# A nanobody against OCRL, mutation by mutation

The starting design was a 122-residue nanobody directed at OCRL, an inositol polyphosphate 5-phosphatase. All structures and binding effects described here were computed, not measured.

Target sequence: QLPLDFDNNGTEDPPLKIPKEIWLLVDHLYKHACQEEDLFQTPGMQNELQDIIDCLDTTIPVTIPGSNHSVAEALLIFLEALPEPVVCYELYNNCLDSALDSRLCRQVISQLPRVHRNVFRYLMAFLRELLKYSQYNNLNANMIATLFASLMIRPPPKVSGRQSAQERQKSIDFILSFLLSGDEE

Starting nanobody: EVQLQASGGGLVQAGGSLRLSCAASGSSIRNLIVAWYRQSPGKERELVAKSYEKLKFYADSVKGRFTISNDAAKNTVDLQMNSLKPEDTAVYYCNAREPPRYIQDDDDEEVWGQGTQVTVSS

The predicted pose of the binder on its target:
């Protein structure tokens, strides 16, 4: 099971504060999909995606329908559709400026609002677990970082701007710092 | 390539309603993340609403007043704006992009429509 942090003043508090949809999707993948061949490299099925999205609208479902590939795709869609990315827009430039310095990367994460920081750490723990099964799922650190940087570290919306190649590489390097070294220095 | 055309803007009194429509051409909006953004003079562009299938997100300032809807059969994305306030005055832009479905999905298309002006008078 993925490590979860309680951050409520030392009492027996509710579980880690993250959006339920992220928890449900990631928990499913952690429990069932780490050895799935070509996870995140194969599209899911549209009817299954629709069923999964419907399932997320209910109270806590007993099971999530569909294949692991469809659940993986649902996670990506949910992260992209968030109105603000996991690395909030306010810290986007700080994130890029820190990319080559592991200590600065961790300082940026410490500055995230509590829910954003919890989601970031939860996702990184899951992604590190995927790396342990690379011989089965065919994922490596660079592949994971490339995909998840695009979801989690998005530039503020612009009329004419795209993320530059340099900005994109910095966002990838930021994620790699946490995949290869954990949350702490 | 998908191309987007926004329409439906205009002048309305506070408390009134408008429906913006974004017509897509070139390819289907099915399986795209579609959104409405707005920009007031001197301010940065901000998200108003996002949609993917039944999954919908709204900015706090518009929750309960605005509704985004997508219609793959008509290839449109609409924004129903109710209880309009002078603060909603802005140029509204629609947007569509491919969600990242998997690692080798090279289609990173993000497309913006031309803006449509919404003016809410007191």
């Amino acid at each position: 099971q993925l490590p979860l942090d309680f951050d409520n003043n030392g009492t027996e508090d509710p579980p880690l504060k993250i959006p339920k949809e992220i928890w449900l999707l990631v928990d499913h993948l952690y429990k069932h999909a780490c050895q799935e061949e070509d996870l995140f490299q194969t599209p899911g099925m549209q009817n299954e995606l629709q069923d999964i999205i419907d399932c997320l609208d209910t109270t806590i479902p007993v099971t999530i329908p569909g294949s692991n590939h469809s659940v993986a795709e649902a996670l990506l869609i949910f992260l992209e559709a968030l109105p603000e990315p996991v690395v909030c827009y306010e810290l986007y430039n700080n994130c890029l400026d820190s990319a080559l310095d592991s200590r600065l990367c961790r300082q940026v994460i410490s500055q995230l609002p509590r829910v954003h920081r919890n989601v970031f750490r939860y996702l990184m723990a899951f992604l590190r677990e995927l790396l342990k099964y690379s011989q089965y799922n065919n994922l490596n650190a660079n592949m994971i970082a490339t995909l998840f940087a695009s979801l989690m570290i998005r530039p503020p919306p612009k009329v004419s701007g795209r993320q530059s190649a340099q900005e994109r590489q910095k966002s990838i390097d930021f994620i790699l710092s946490f995949l290869l070294s954990g949350d702490e220095e | 390539e998908v191309q987007l055309q926004a329409s439906g803007g205009g002048l309305v009194q506070a408390g009134g309603s408008l429906r913006l429509s974004c017509a897509a051409s070139g390819s289907s909006i099915r399986n795209l993340i579609v959104a409405w953004y707005r920009q007031s003079p001197g301010k940065e562009r901000e998200l108003v609403a996002k949609s993917y299938e039944k999954l919908k997100f709204y900015a706090d300032s518009v929750k309960g007043r605005f509704t985004i809807s997508n219609d793959a059969a008509k290839n449109t994305v609409d924004l129903q704006m109710n209880s309009l306030k002078p603060e909603d005055t802005a140029v509204y832009y629609c947007n569509a992009r491919e969600p990242p479905r998997y690692i080798q999905d090279d289609d990173d298309e993000e497309v913006w429509g031309q803006g449509t002006q919404v003016t809410v008078s007191s």

Residues are numbered sequentially along each chain, without an antibody numbering scheme.

The nanobody's CDR2 lay against a helical surface of the target that included Ile53, Ile77, Phe78 and Ala81. CDR3 formed salt bridges with the target's Glu73 and Glu80 and reached its loop from Phe40 to Pro43. CDR1 and the framework added contacts at the edges.

## CDR3 and the target's loop and glutamates

The first candidate, Y102E, replaced a tyrosine that rested on the target's Gln41, Thr42 and Pro43. It ranked far lower than the start, and no reliable bound arrangement emerged. A negative charge may be poorly tolerated beside this uncharged stretch of loop.

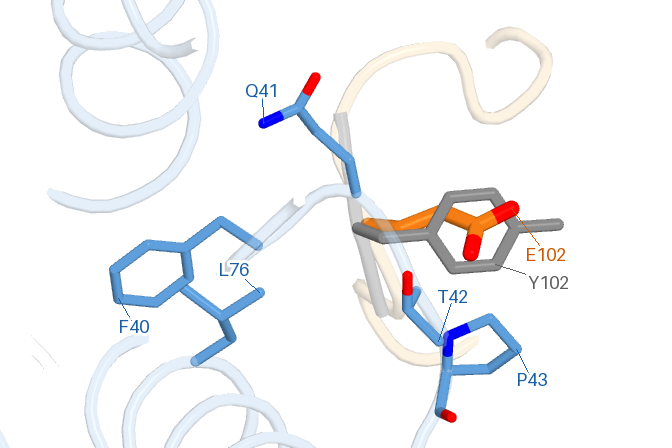
Y102E beside the target's Phe40, Gln41, Thr42 and Pro43, with the old side chain gray, the new one orange and target residues blue. The close-ups each come from a single predicted structure, whose polar contacts are dashed; the discussion ignores those that don't recur across predictions.

R97H and R101Y came together, replacing the arginines that formed salt bridges with the target's Glu80 and Glu73, respectively. Computed binding went down sharply, and the nanobody could not be placed with confidence. Histidine is mostly neutral and tyrosine uncharged, so both charge pairs were probably lost, though their effects could not be separated.

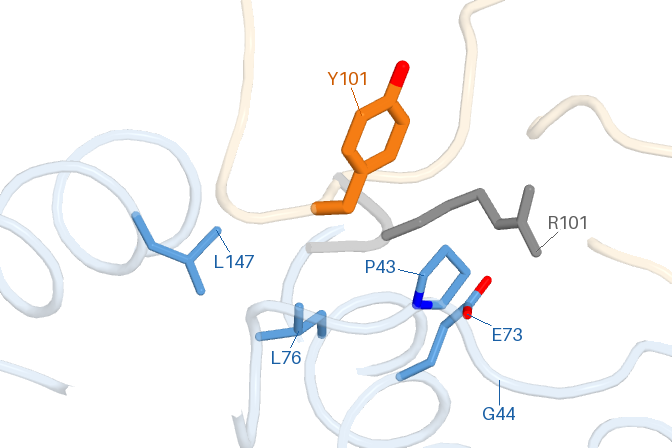
R101Y near the target's Pro43, Glu73 and Leu76.

The next candidate combined R101Y with E53D in CDR2, where the binder's Glu53 only grazed the target's Gln46. This pair was computed to be strongly unfavorable and gave no dependable model of the complex. The shared loss of Arg101 made that residue the natural suspect, without clearing E53D.

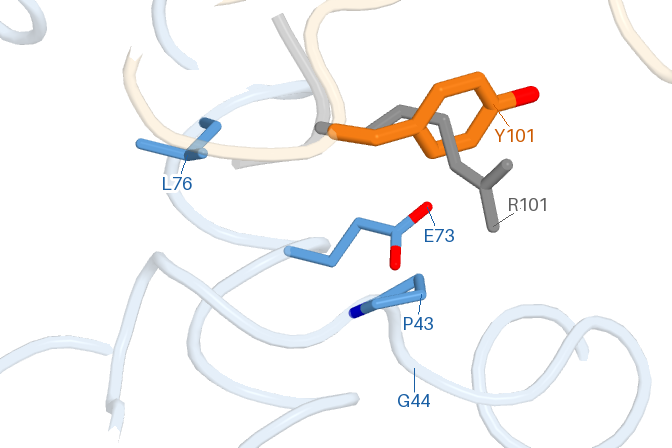
R101Y with the target's Pro43, Gly44, Glu73 and Leu76.

Y102N returned to the tyrosine lying along the target's Gln41, Thr42 and Pro43. It ranked higher and became the best design so far. The asparagine touched only Gln41, while the binder's Trp112 picked up a contact with the target's Pro157. The ring was evidently dispensable, and a small, neutral side chain may fit more easily beside the loop.

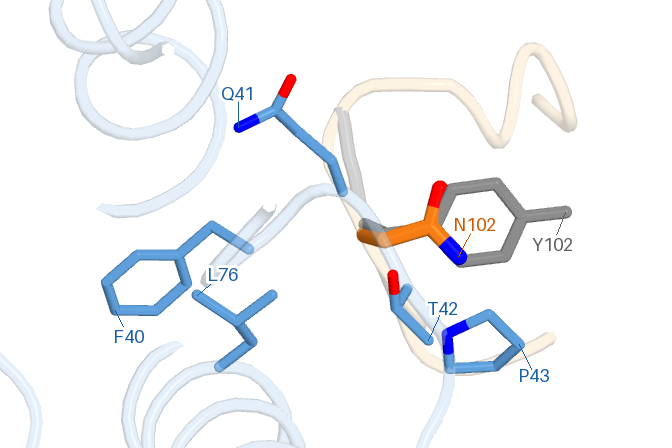
Y102N against the target's loop from Phe40 to Pro43.

## CDR2, the helical surface and Glu80

Y52V shortened a tyrosine that, in the Asn102 design, lay on the target's Ile77. Computed binding went down. The valine touched the target's Ala81 instead, and although the binder's Glu53 gained a contact with the target's Ile53, its Phe57 lost the target's Phe78. Valine was probably too short to cover the surface that the ring had covered.

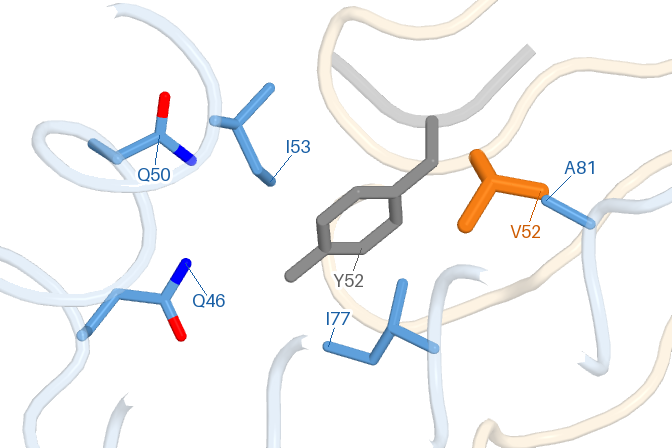
Y52V among the target's Ile53, Ile77 and Ala81.

E53Q and R97K changed a glutamate that brushed the target's Gln50 and the arginine paired with its Glu80. The candidate ranked higher, and both mutations were carried forward with Y102N. Lys97 kept the salt bridge, and the binder's Gln53 lightly touched the target's Gln50 and Ile53. Elsewhere, the binder's Asn31, Ile103 and Trp112 lost contacts with the target's Gln46, Gln41 and Pro157, respectively. The contacts did not explain the gain, and neither mutation could be credited alone.

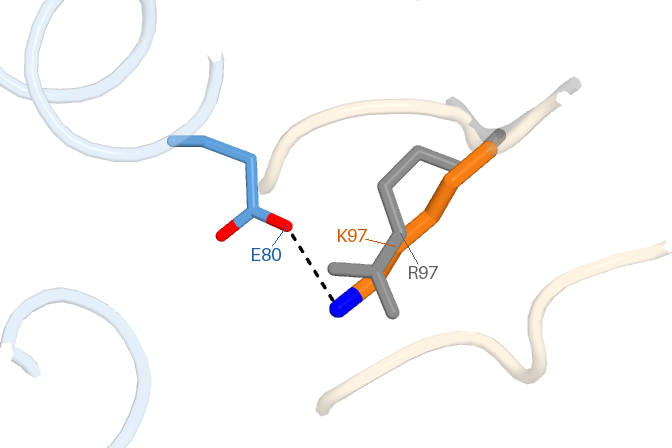
R97K beside the target's Glu80.

Y52R and F57L replaced two of the binder's aromatic residues. Tyr52 lay on the target's Ile53 and Ile77, and Phe57 on its Pro3, Phe78, Ala81, Leu82 and Pro83. Together they were computed to be very unfavorable, leaving the binding geometry uncertain. Putting a charge on a hydrophobic patch and shrinking a well-packed ring could each have contributed.

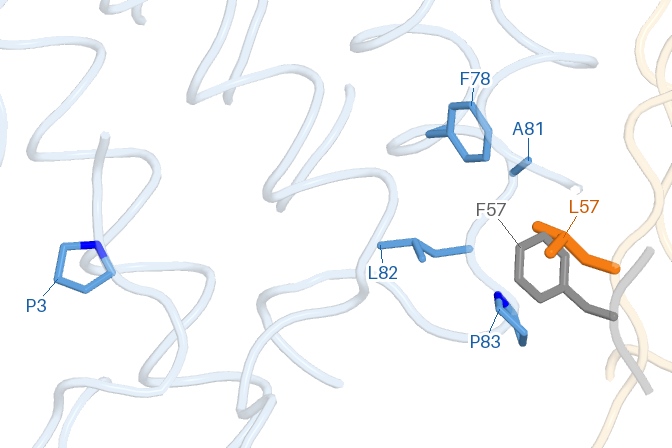
F57L with the target's Pro3, Phe78, Ala81, Leu82 and Pro83.

L55G removed a side chain that nestled against the target's Ile53 and Phe78. The result ranked far below the best design so far. Glycine made no lasting contact, and the binder's neighboring Lys54 stopped packing against the target's Asp54. The leucine likely supplied hydrophobic contact and helped hold this part of CDR2 in place.

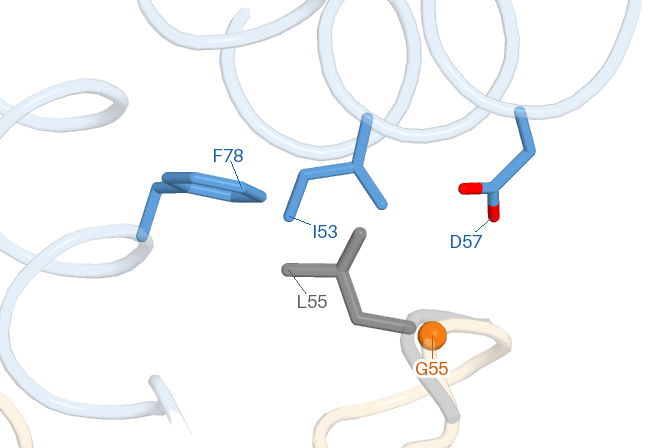
L55G near the target's Ile53, Asp57 and Phe78.

## The patch around the target's Phe40

I103W enlarged an isoleucine that sat against the target's Phe40, Met143 and Leu147 and made a backbone-to-backbone hydrogen bond with Phe40. The change was computed to be unfavorable. Tryptophan kept the hydrogen bond and the Met143 and Leu147 contacts, but leaned on Gln41 in place of Phe40. This patch seemed to suit a compact aliphatic group better than a broad ring.

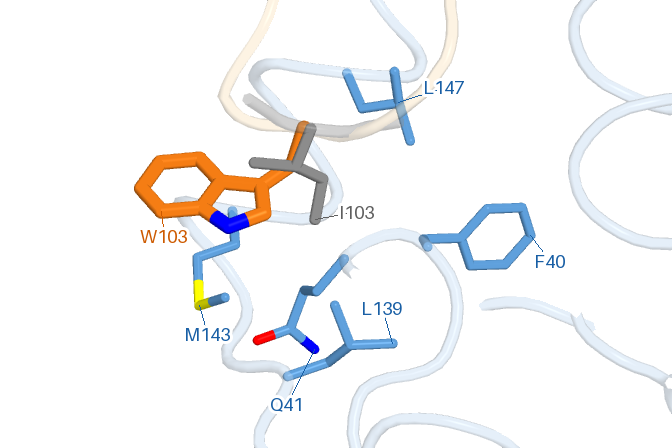
Position 103 in I103W, with the target's Phe40, Gln41, Met143 and Leu147.

Next door, N102L replaced the asparagine touching the target's Gln41. Computed binding dropped steeply, even though the leucine reached the target's Phe40, Gln41, Met143 and Leu147 and the binder's Pro100 gained its Leu76. The binder's Ile33 and Arg101 lost packing with the target's Ala81 and Glu73, and Lys50 lost its hydrogen bond to the target's Leu82 backbone. Leucine may have crowded the patch used by Ile103 and shifted the nanobody, so extra local contact came at a cost elsewhere.

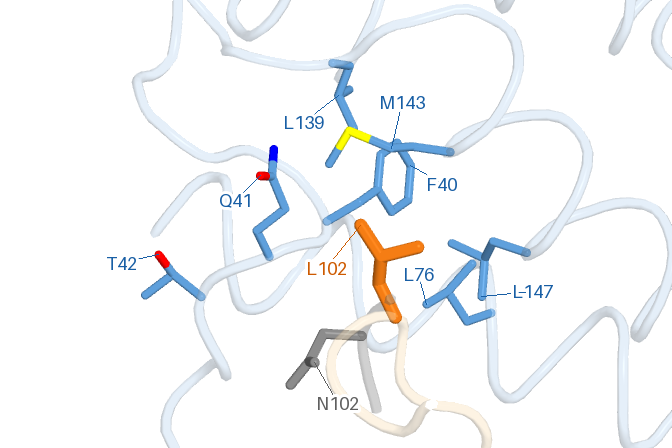
N102L among the target's Phe40, Gln41, Met143 and Leu147.

## Across the target's Ile77, Glu73 and Gln41

Y52I put a branched aliphatic residue where tyrosine spanned the target's Ile53 and Ile77. This candidate ranked lower. Isoleucine retained only Ile77, and the binder's Lys50 lost its hydrogen bond to the target's Glu80 backbone, although Asn31 regained one to the target's Gln46. Taken with valine, this suggested that the position needed tyrosine's reach or flat shape as well as hydrophobicity.

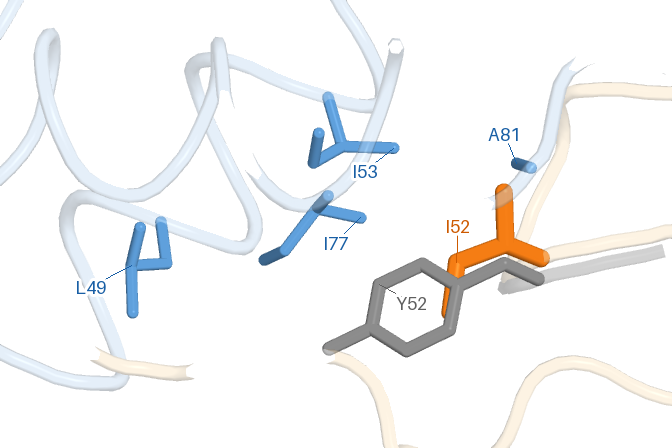
Y52I beside the target's Leu49, Ile53, Ile77 and Ala81.

R101N changed only the arginine paired with the target's Glu73. Computed binding fell a long way. Asparagine touched the target's Pro43 and Glu73 but could form no salt bridge. The binder's Pro100 gained the target's Leu76, while Ile33 lost the target's Ala81 and Lys50 lost its bond to the Leu82 backbone. This single mutation supported the idea that the charge pair mattered, consistent with both R101Y candidates.

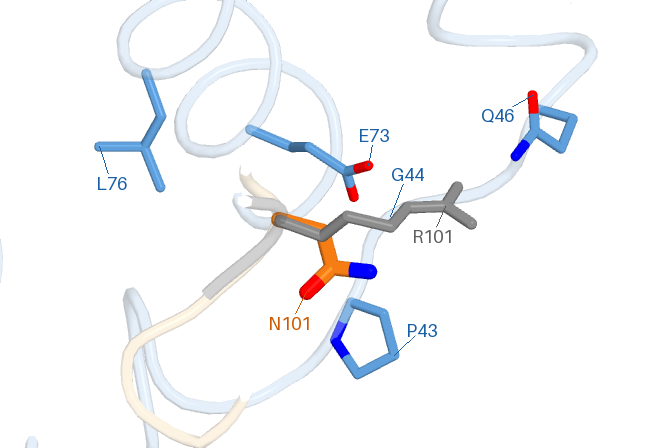
R101N near the target's Pro43, Glu73 and Leu76.

N102G stripped away the side chain that rested on the target's Gln41. The ranking was essentially unchanged, and asparagine stayed. Glycine just skimmed the target's Phe40, Leu76 and Leu147. The binder's Pro100 gained the target's Leu76 and Ile77, and Ile103 gained Gln41, while Ile33 lost Ala81. Asparagine's advantage over tyrosine, glutamate and leucine therefore probably came from being small and uncharged, more than from any particular contact.

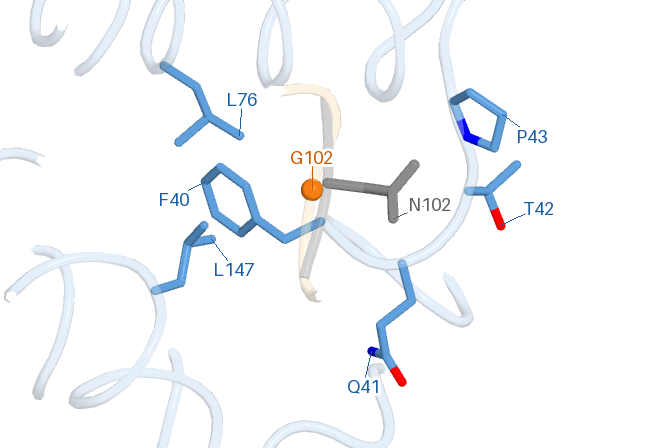
N102G with the target's Phe40, Gln41, Leu76 and Leu147.

## Hydrophobic contacts in CDR2 and CDR3

L55D and I103F altered the leucine on the target's Ile53 and Phe78 and the isoleucine on its Phe40, Met143 and Leu147. The combination ranked much lower, with no trustworthy placement on the target. Aspartate would put a charge on a hydrophobic surface near the target's own aspartates, and phenylalanine might share tryptophan's difficulty in fitting. Either could have been responsible.

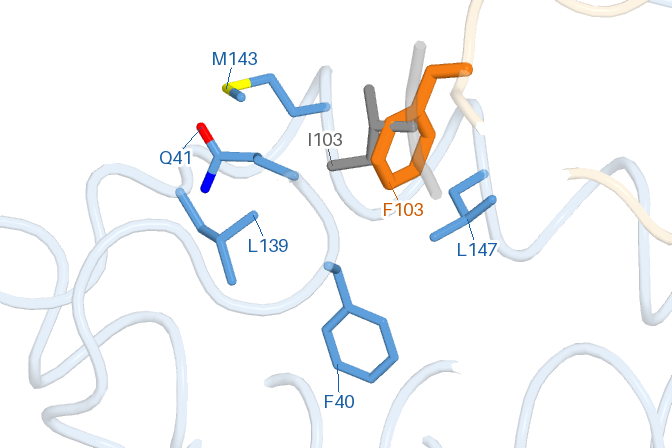
I103F laid onto the earlier design's pose, with the target's Phe40, Met143 and Leu147.

P100I replaced a proline lying against the target's Glu80 and Leu151. It was computed to be favorable and joined the best design so far. Ile100 kept the Leu151 contact and made a hydrogen bond from its backbone to Glu80. The binder's Arg101 and Ile103 also gained the target's Ile77 and Gln41, respectively, though its Asp107 came near the like-charged Glu80. Proline has no backbone NH to donate, so freeing that group was a plausible source of the gain.

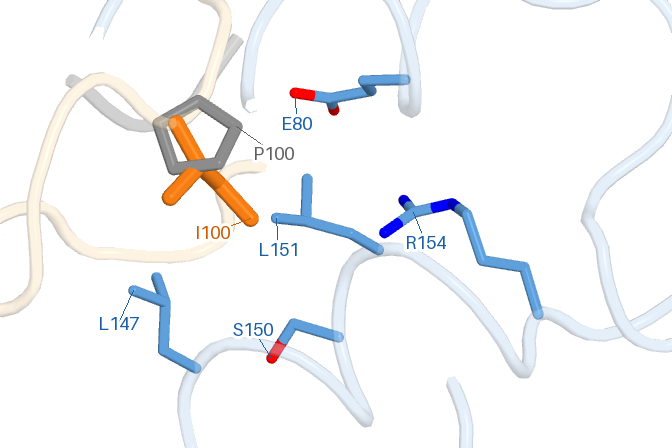
P100I beside the target's Glu80, Leu147 and Leu151.

## The rim of the interface

Q53L changed the binder's glutamine that lightly touched the target's Gln50 and Ile53. Computed binding held about level, so glutamine was retained. Leucine packed against both residues, the binder's Asn31 and Tyr52 made new contacts with the target's Gln46, and Ile100 packed on its Glu80. These additions brought no clear benefit, perhaps because position 53 lay at the edge of the site.

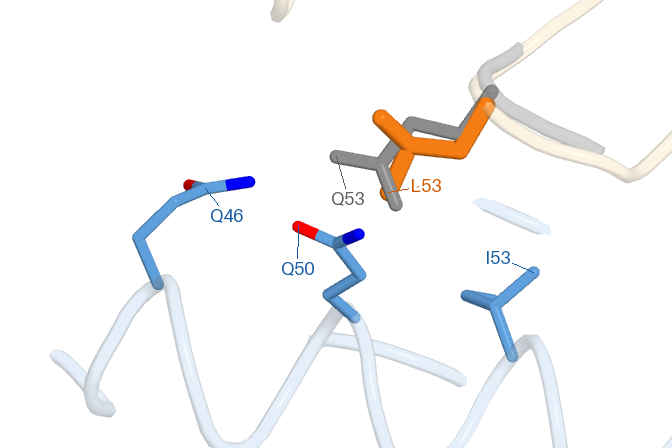
Q53L near the target's Gln46, Gln50 and Ile53.

R30S and E109D shortened an arginine hydrogen-bonded to the target's Gln50 and a glutamate resting on its Arg162. The candidate ranked about the same and was not adopted. Ser30 made only a glancing contact with the target's Gln46, as did Asp109 with Arg162. Both original contacts probably contributed little, though opposing effects could have canceled.

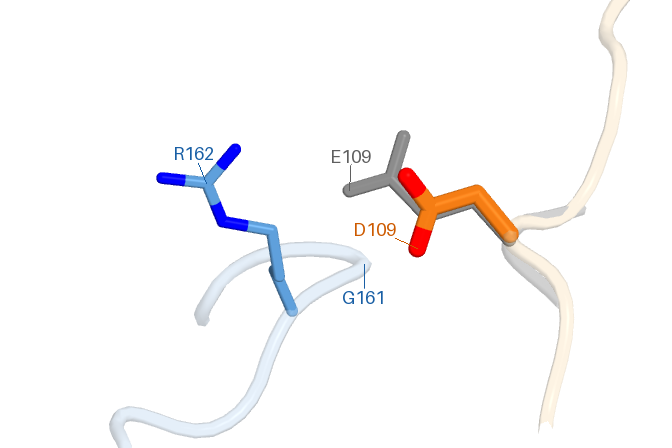
E109D beside the target's Gly161 and Arg162.

## What the target wants from a binder

The best design overall carried E53Q, R97K, P100I and Y102N. It ranked far higher than the start, and its interface was predicted with confidence.

Final nanobody: EVQLQASGGGLVQAGGSLRLSCAASGSSIRNLIVAWYRQSPGKERELVAKSYQKLKFYADSVKGRFTISNDAAKNTVDLQMNSLKPEDTAVYYCNAKEPIRNIQDDDDEEVWGQGTQVTVSS

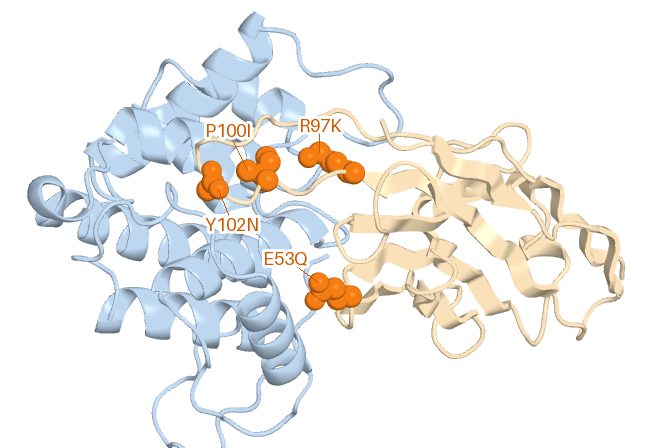
The final complex, with the target pale blue, the binder pale orange and side chains that differ from the start as orange spheres.

In CDR2, the predictions favored tyrosine at 52 and leucine at 55 over the target's Ile53, Ile77 and Phe78. Phe57 extended that hydrophobic cover toward the target's Pro83, although it was never changed alone.

In CDR3, they favored arginine at 101 for the target's Glu73 and were consistent with a positive residue at 97 for its Glu80. Position 100 did better with isoleucine, which offered Glu80 a backbone NH while covering the target's Leu151. Position 102 preferred a small, neutral residue, and 103 a compact hydrophobic one against the target's Phe40, Met143 and Leu147. Positions 30, 53 and 109 appeared more tolerant.

The predictions argued against shrinking or charging the hydrophobic CDR2 residues, removing the charge at 101, placing an acidic or bulky residue at 102, and putting a large ring at 103. Added contacts alone were a poor guide to computed binding, especially when they came at the expense of existing ones.